Client: The target is an OB-fold domain-containing protein from a Gammaproteobacteria bacterium.

Target sequence: MNLKPSLITFILAACFSGNVLAQYTGPTTGQMHHLKEILEDSKDEQQVRIKGYLIEKTGDETYLFESDNHVISVEIEQEDFPRQEFNETHLIEITGEVDRDKGEQPEIEVDSITIVK

Starting antibody Fv, each chain numbered sequentially: VH: EVQLQESGPSLVKPSQTLSLTCSVTGDSVTDLSWSWIRKFPGNKLEYMGYIDDLGDTYYHPSLKSRISITRDTSKNQYYLQLNSVTTEDTATYYCARDSLRYWGQGTSVTVSS VL: DIVLTQSPATLSVTPGDSVSLSCRASQSVSYDLHWYQQKSHESPRLLIKYESILVSGIPSRFSGSGSGTDFTLSINSVETEDFGMYFCQQNETDVITFGGGTKLEIK

Backbone model:
Amino acid sequence: MNLKPSLITFILAACFSGNVLAQYTGPTTGQMHHLKEILEDSKDEQQVRIKGYLIEKTGDETYLFESDNHVISVEIEQEDFPRQEFNETHLIEITGEVDRDKGEQPEIEVDSITIVK
Amino acid sequence: EVQLQESGPSLVKPSQTLSLTCSVTGDSVTDLSWSWIRKFPGNKLEYMGYIDDLGDTYYHPSLKSRISITRDTSKNQYYLQLNSVTTEDTATYYCARDSLRYWGQGTSVTVSS
Amino acid sequence: DIVLTQSPATLSVTPGDSVSLSCRASQSVSYDLHWYQQKSHESPRLLIKYESILVSGIPSRFSGSGSGTDFTLSINSVETEDFGMYFCQQNETDVITFGGGTKLEIK
Repeated sequence: MNLKPSLITFILAACFSGNVLAQYTGPTTGQMHHLKEILEDSKDEQQVRIKGYLIEKTGDETYLFESDNHVISVEIEQEDFPRQEFNETHLIEITGEVDRDKGEQPEIEVDSITIVK
Repeated sequence: EVQLQESGPSLVKPSQTLSLTCSVTGDSVTDLSWSWIRKFPGNKLEYMGYIDDLGDTYYHPSLKSRISITRDTSKNQYYLQLNSVTTEDTATYYCARDSLRYWGQGTSVTVSS
Repeated sequence: DIVLTQSPATLSVTPGDSVSLSCRASQSVSYDLHWYQQKSHESPRLLIKYESILVSGIPSRFSGSGSGTDFTLSINSVETEDFGMYFCQQNETDVITFGGGTKLEIK
């Protein structure tokens, strides 16, 4: 992968979709919605909107996200967490973009989290 | 929290259609995938299929000619229909969510004359 | 279809013993191997996801290990509530399959 780190993409997405984007939770054109397809077919910087669970914290800002029996590593900055507490039993919806480095498993740079009731 | 409950007949005659309902509370059937699994006498588990968030279905190849999984989003329910049953379809049927993370209590179905 | 072979079929132990249950896949399932417990008259209960991730609320005496084709569920110091059936399940292919189960019973 010769693409830039998704941090730059996250900043642009945050400007578009930060705390204000929490008010618009509908679909957007060009997003992938299924983790199986994201793992198999996504390109670097691919936009995603998927529902699932944070099942394990794996690092300082990294977590394991599960959707329909598939998992992906996600990066979530502290300021992007909702104020409402949640855990691995709560369904959430994340938006963000794929970070796909050459020869590595894809990850998602999360732009927003909504707790699904 | 998410809860699932199976309902339907406990006795079905051979060659009839088995119809089961899964009633879901605590979350929407339009969120993630919703599955049917069965457990035969002798403790063998079989994954039957699912319906996803878009309403598309997957069926185990051995069942695809006679299985149907549908949903009613207004009732927050999804359904199993299994056509042309035989005594070999006698099992406990479970509905489950999200790759088997949450399970219903199961409903026992006997296929017998 | 991927066949999951669990051994032993029955394991008789005294509470306090430590045990290991085996699941072997007919071809690699990478890390897509999951473990369930089912007690009499109950629904299956997810214990371990993706070979080694302990589900919240499951006692820490349960652990999982392995990769590829050979997987192990370990129970350190079996308690009386642990007796029942244990199943492995894979999701690496489009056809999800379960193992035949191991019955853990009191000696």

Consultant: All structures and binding changes here are computed predictions, not measurements.

Client: Would heavy-chain L32F, D98Y and S99R together disrupt binding?

Consultant: Yes, predicted binding is severely disrupted. Originally, Leu32 rests against target Lys51, Asp68 and Leu91, Asp98 lies near the like-charged target Asp68, and Ser99 hydrogen-bonds to the backbone of target Asn69. The variant has no reliable placement, and no single mutation can be blamed. The starting design remains our reference.

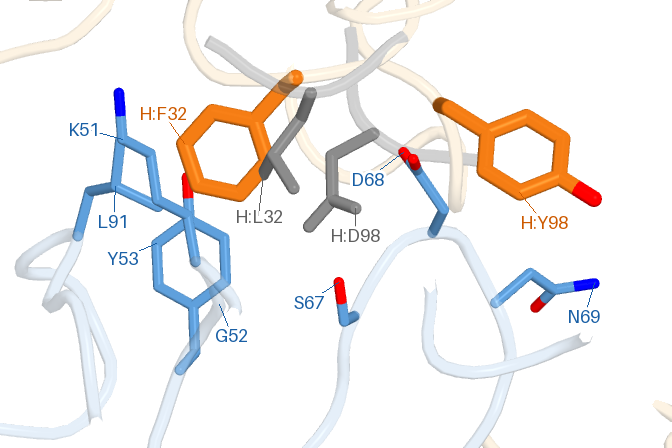
Heavy-chain L32F and D98Y overlaid on the earlier pose near target Lys51, Asp68 and Leu91, with old side chains gray, new ones orange and target residues blue. Throughout, dashed lines are the polar contacts of just the one model drawn; the discussion ignores those that don't recur across predictions.

Client: Does heavy-chain R101E impair binding?

Consultant: Yes, predicted binding is badly impaired. Arg101 lies against target Tyr53 and forms a salt bridge with target Glu66. Glutamate would probably turn that attraction into repulsion, though the variant's position is too uncertain to show it.

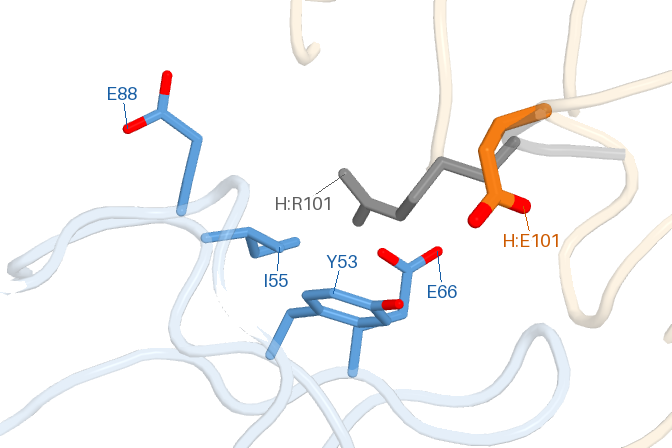
Heavy-chain R101E with target Tyr53 and Glu66.

Client: Is light-chain Y50W bad news for binding?

Consultant: No, it is predicted to be neither good nor bad. Tyr50 covers target Ile55, Glu66 and Val71 and hydrogen-bonds to Glu66. Tryptophan keeps that bond and Val71, trading Ile55 for Asn69 and His70. Either large aromatic hydrogen-bond donor seems to fit. Tyrosine stays.

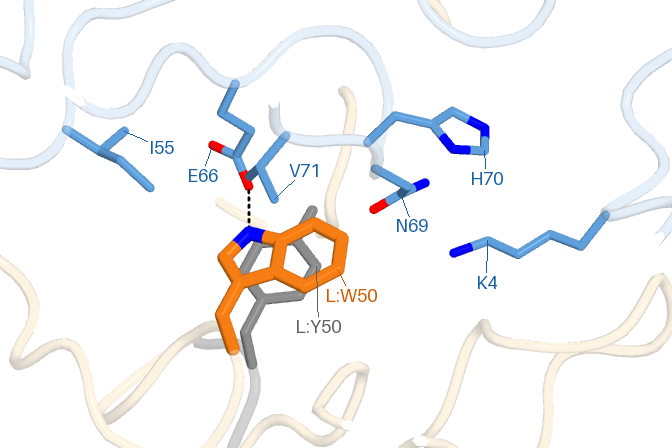
Light-chain Y50W with target Ile55, Glu66, His70 and Val71.

Client: Does heavy-chain L32F alone undermine what the reference does well?

Consultant: No, it keeps pace in the prediction. Phenylalanine retains target Leu91 but exchanges Lys51 and Asp68 for Lys117. Nearby, heavy-chain Ser33 loses its backbone hydrogen bond to target Asp68, while heavy-chain Asp53 gains a salt bridge with target Lys51. These and other shifts apparently balance, so leucine stays.

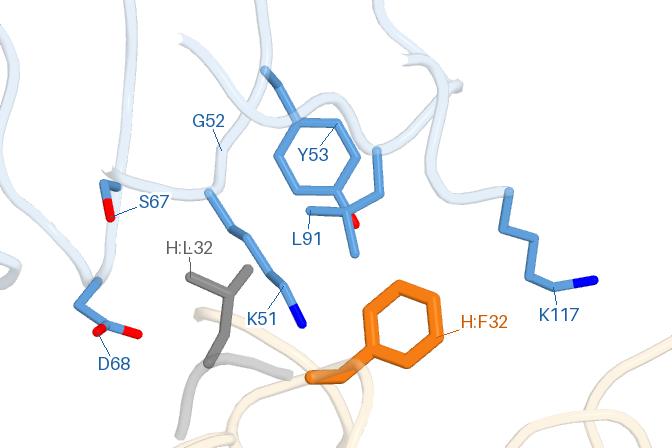
Heavy-chain L32F with target Lys51, Asp68, Leu91 and Lys117.

Client: Will heavy-chain Y102L let the binder engage the target more strongly?

Consultant: No, about as strongly, by prediction. Tyr102 hydrogen-bonds to the backbone of target Thr89, whereas leucine makes no lasting contact. That bond appears dispensable, but the mutation is not adopted.

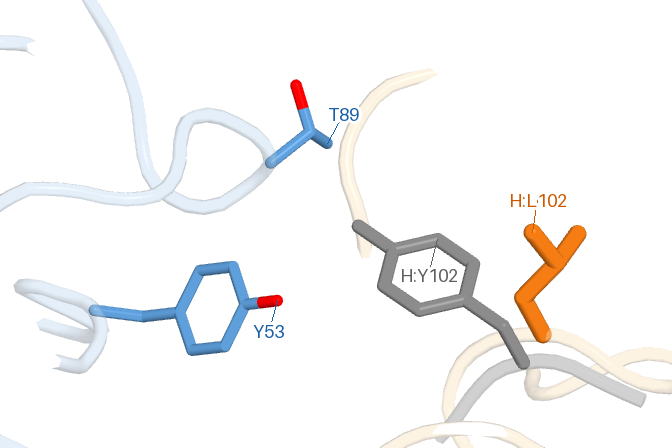
Heavy-chain Y102L with target Tyr53 and Thr89.

Client: Would the heavy-chain R97D variant bind better or worse than the reference?

Consultant: Far worse, the model predicts. Arg97 hydrogen-bonds to target Tyr53, and with aspartate no dependable complex emerges. A short, negative side chain presumably lacks the reach and suits this acidic surface poorly.

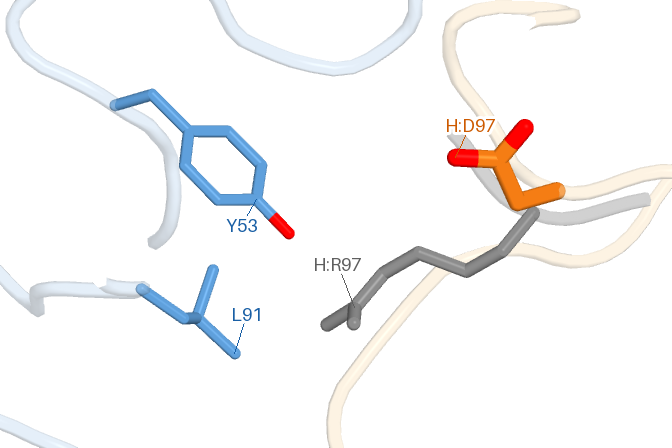
Heavy-chain R97D with target Tyr53 and Leu91.

Client: Would heavy-chain L54D disrupt binding?

Consultant: No, it enhances predicted binding. Leu54, in CDR-H2, simply leans on target His34. Aspartate touches and hydrogen-bonds to both His33 and His34, suggesting that these histidines prefer a polar acceptor to a hydrocarbon. This becomes the reference.

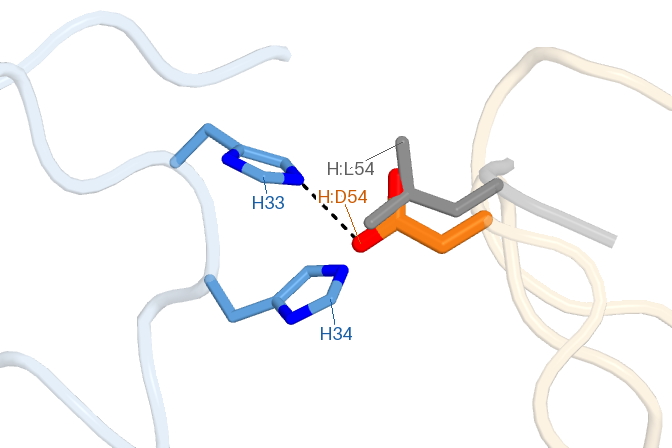
Heavy-chain L54D with target His33 and His34.

Client: Does heavy-chain D53T impair binding?

Consultant: Yes, modelled binding is impaired. Asp53 hydrogen-bonds to target His34, which threonine only grazes, and heavy-chain Asp54 also loses its bond to target His33. The neighboring aspartates seem to work together, so Asp53 stays.

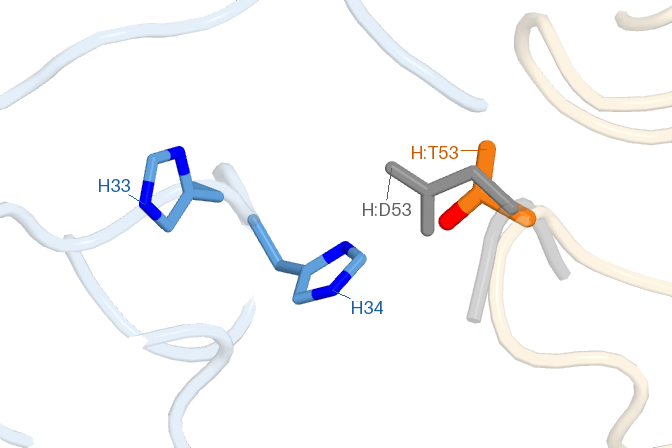
Heavy-chain D53T with target His33 and His34.

Client: Is light-chain D94E bad news?

Consultant: No, neither good nor bad in the prediction. Asp94 only brushes target Lys36 in this reference, while the longer glutamate forms a salt bridge with it. Exposed ion pairs often add little, which may apply here. We keep aspartate.

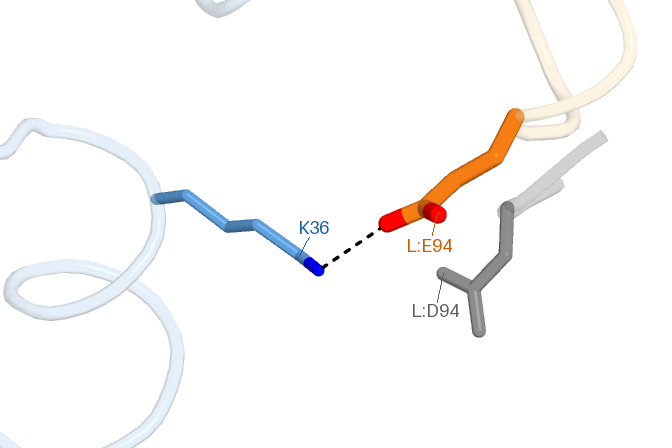
Light-chain D94E with target Lys36.

Client: Do heavy-chain S33T and light-chain D32N and Y50G together undermine the reference?

Consultant: Yes, they greatly undermine predicted binding. Ser33 hydrogen-bonds to target Asp68, Asp32 skims target Asn69, and Tyr50 covers target Ile55, Glu66 and Val71. The variant finds no convincing pose. Removing the aromatic ring is a plausible cause, but this trial cannot separate the mutations.

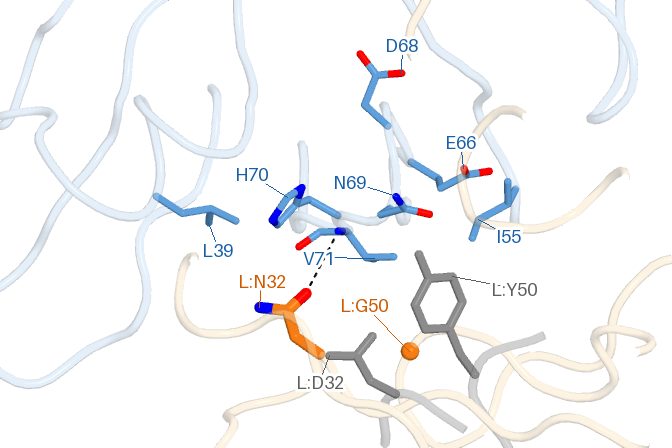
Light-chain Y50G and D32N with target Ile55, Glu66, Asn69 and Val71.

Client: Will light-chain Y50N let the binder engage more strongly?

Consultant: No, less strongly, according to the model. Asparagine keeps tyrosine's contact with target Val71 but loses Ile55 and Glu66, including the hydrogen bond. Light-chain Tyr31 also leaves target Val71. Since tryptophan is tolerated, polarity without a broad ring seems insufficient. Tyr50 stays.

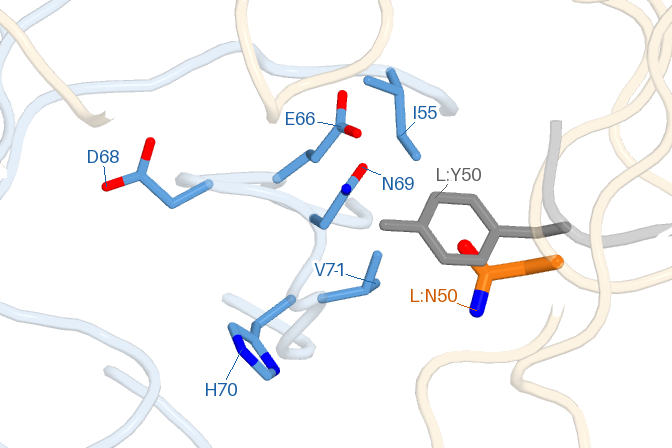
Light-chain Y50N with target Ile55, Glu66 and Val71.

Client: Would the heavy-chain D98M variant bind better or worse?

Consultant: Better than the reference, by prediction, and it is carried forward. Asp98, in CDR-H3, puts a negative charge beside target Asp68. Methionine instead nestles against Asp68 and Asn69, probably replacing repulsion with useful packing. Tyrosine also removes the charge, but its earlier trial includes other mutations, so it cannot be judged alone.

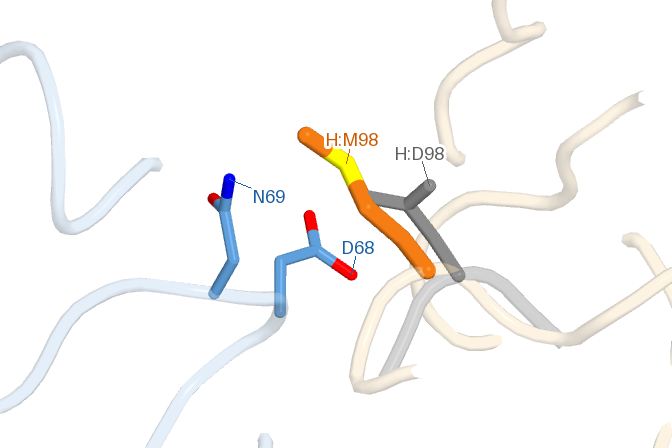
Heavy-chain D98M with target Asp68 and Asn69.

Client: Would light-chain Y31I disrupt binding?

Consultant: No, it enhances modelled binding and joins the reference. Tyr31 has no persistent target contact by now, and neither does isoleucine. Heavy-chain Ser99 gains a hydrogen bond to target Glu66, but the contacts do not really explain the improvement.

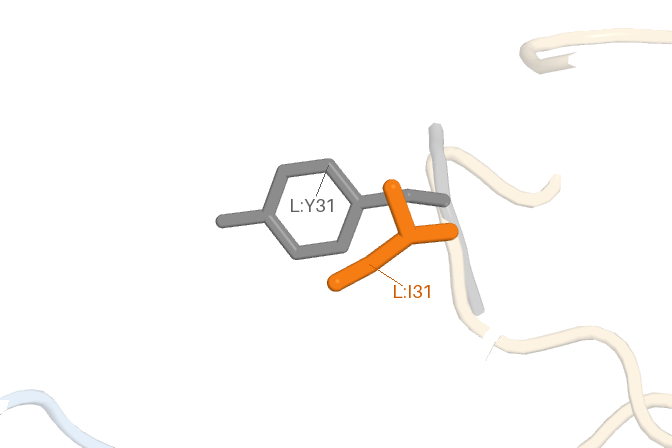
Light-chain Y31I, with no target residue close enough to draw.

Client: Does heavy-chain R101K impair binding?

Consultant: No, predicted binding is left intact. In this reference Arg101 merely grazes target Thr89, and lysine has no stable contact. Given the glutamate result, avoiding negative charge may matter more than any particular bond. Arginine stays.

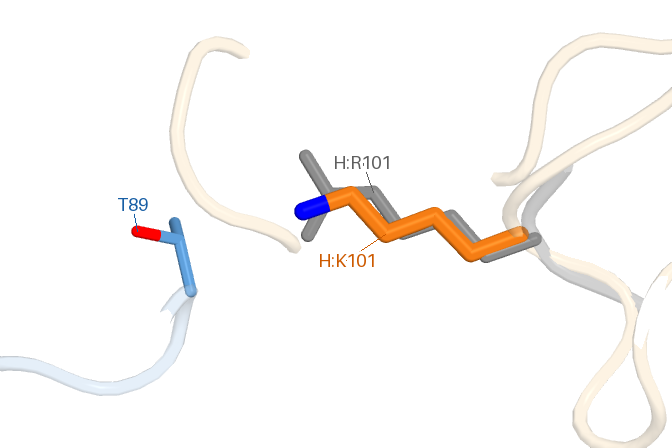
Heavy-chain R101K with target Thr89.

Client: Is light-chain K49F bad news?

Consultant: Yes, the prediction is bad news. Lys49, a framework residue, forms a salt bridge with target Glu66. Phenylalanine sits against target Ile55 instead, and light-chain Tyr50 loses its hydrogen bond to Glu66. New contacts from heavy-chain Ser99 and Arg101 apparently cannot compensate, so lysine stays.

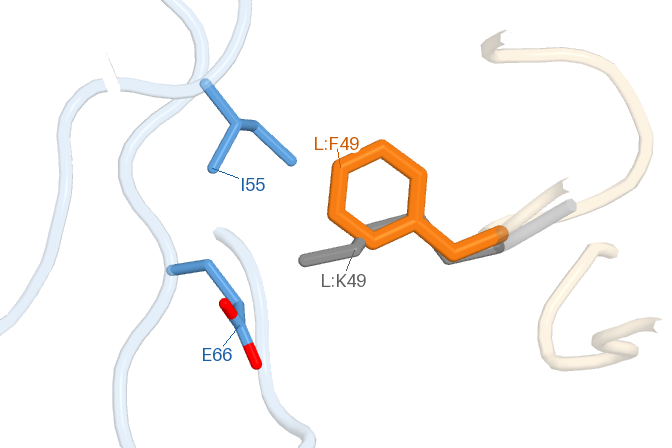
Light-chain K49F with target Ile55 and Glu66.

Client: Do heavy-chain D54L and light-chain Y50F and S56A together undermine the reference?

Consultant: Yes, predicted binding falls sharply. Leu54 touches target His34 but gives up aspartate's hydrogen bond to His33. Phe50 still packs broadly but loses tyrosine's bonds to target Glu66 and the Asn69 backbone. Ala56 cannot make serine's bond to target Glu88. Lost hydrogen bonding probably explains the drop, though only position 54 has a separate comparison, which favors aspartate.

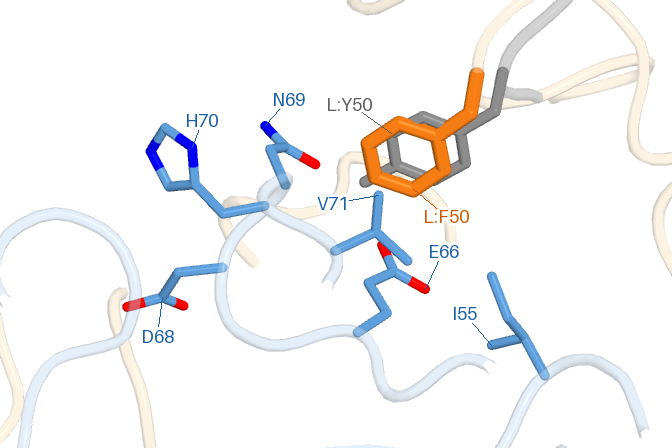
Light-chain Y50F with target Ile55, Glu66, Asn69, His70 and Val71.

Client: Will heavy-chain V29I with light-chain D32Y and V95F let the binder engage more strongly?

Consultant: Yes, more strongly in the prediction, and all are kept. Tyr32 settles against target His70, where aspartate had no regular contact. Positions 29 and 95 make no sustained target contact before or after. Light-chain Tyr50 also gains His70, and light-chain Lys49 gains target Ile55. Aromatic packing around the histidine may help, but no mutation can take individual credit.

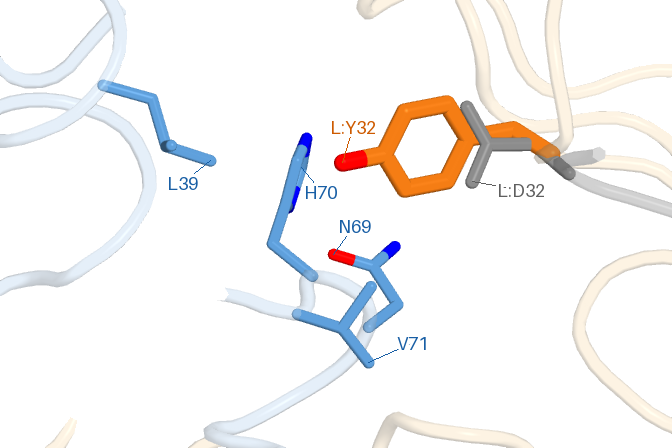
Light-chain D32Y with target Asn69, His70 and Val71.

Client: Which design is best overall?

Consultant: That one, predicted to bind far better than the start, with a confidently modelled interface. It carries heavy-chain V29I, L54D and D98M and light-chain Y31I, D32Y and V95F.

Final sequence: VH: EVQLQESGPSLVKPSQTLSLTCSVTGDSITDLSWSWIRKFPGNKLEYMGYIDDDGDTYYHPSLKSRISITRDTSKNQYYLQLNSVTTEDTATYYCARMSLRYWGQGTSVTVSS VL: DIVLTQSPATLSVTPGDSVSLSCRASQSVSIYLHWYQQKSHESPRLLIKYESILVSGIPSRFSGSGSGTDFTLSINSVETEDFGMYFCQQNETDFITFGGGTKLEIK

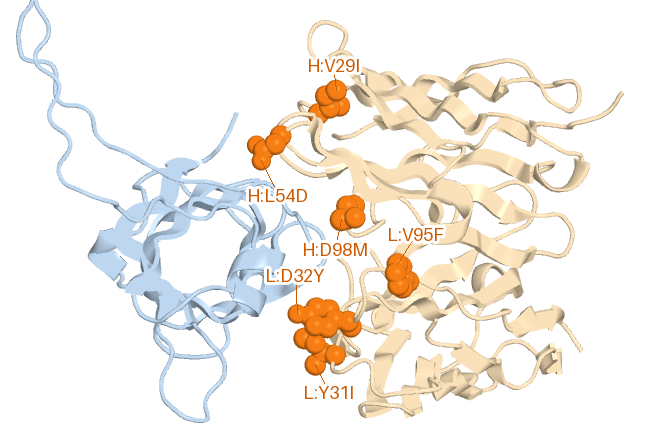
The final complex, with the target pale blue, the binder pale orange and side chains that differ from the start as orange spheres.

Client: What does this target want from a binder?

Consultant: Around target Ile55, Glu66 and Val71, the predictions favor a large aromatic hydrogen-bond donor at light-chain 50, beside positively charged light-chain Lys49. They favor aspartates at heavy-chain 53 and 54 for target His33 and His34, uncharged methionine at heavy-chain 98 against target Asp68 and Asn69, and heavy-chain Arg97 reaching target Tyr53.

Other modelled contacts, not tested individually, pair heavy-chain Asp31 with target Lys51, heavy-chain Ser33 with target Asp68, light-chain Tyr32 with target His70, and light-chain Ser56 with target Glu88. Heavy-chain 32 and 102 and light-chain 94 tolerate the substitutions tried.

The predictions disfavor acidic side chains at heavy-chain 97, 98 and 101, a small residue at light-chain 50, and giving up the polar contacts to target Glu66, His33 and His34.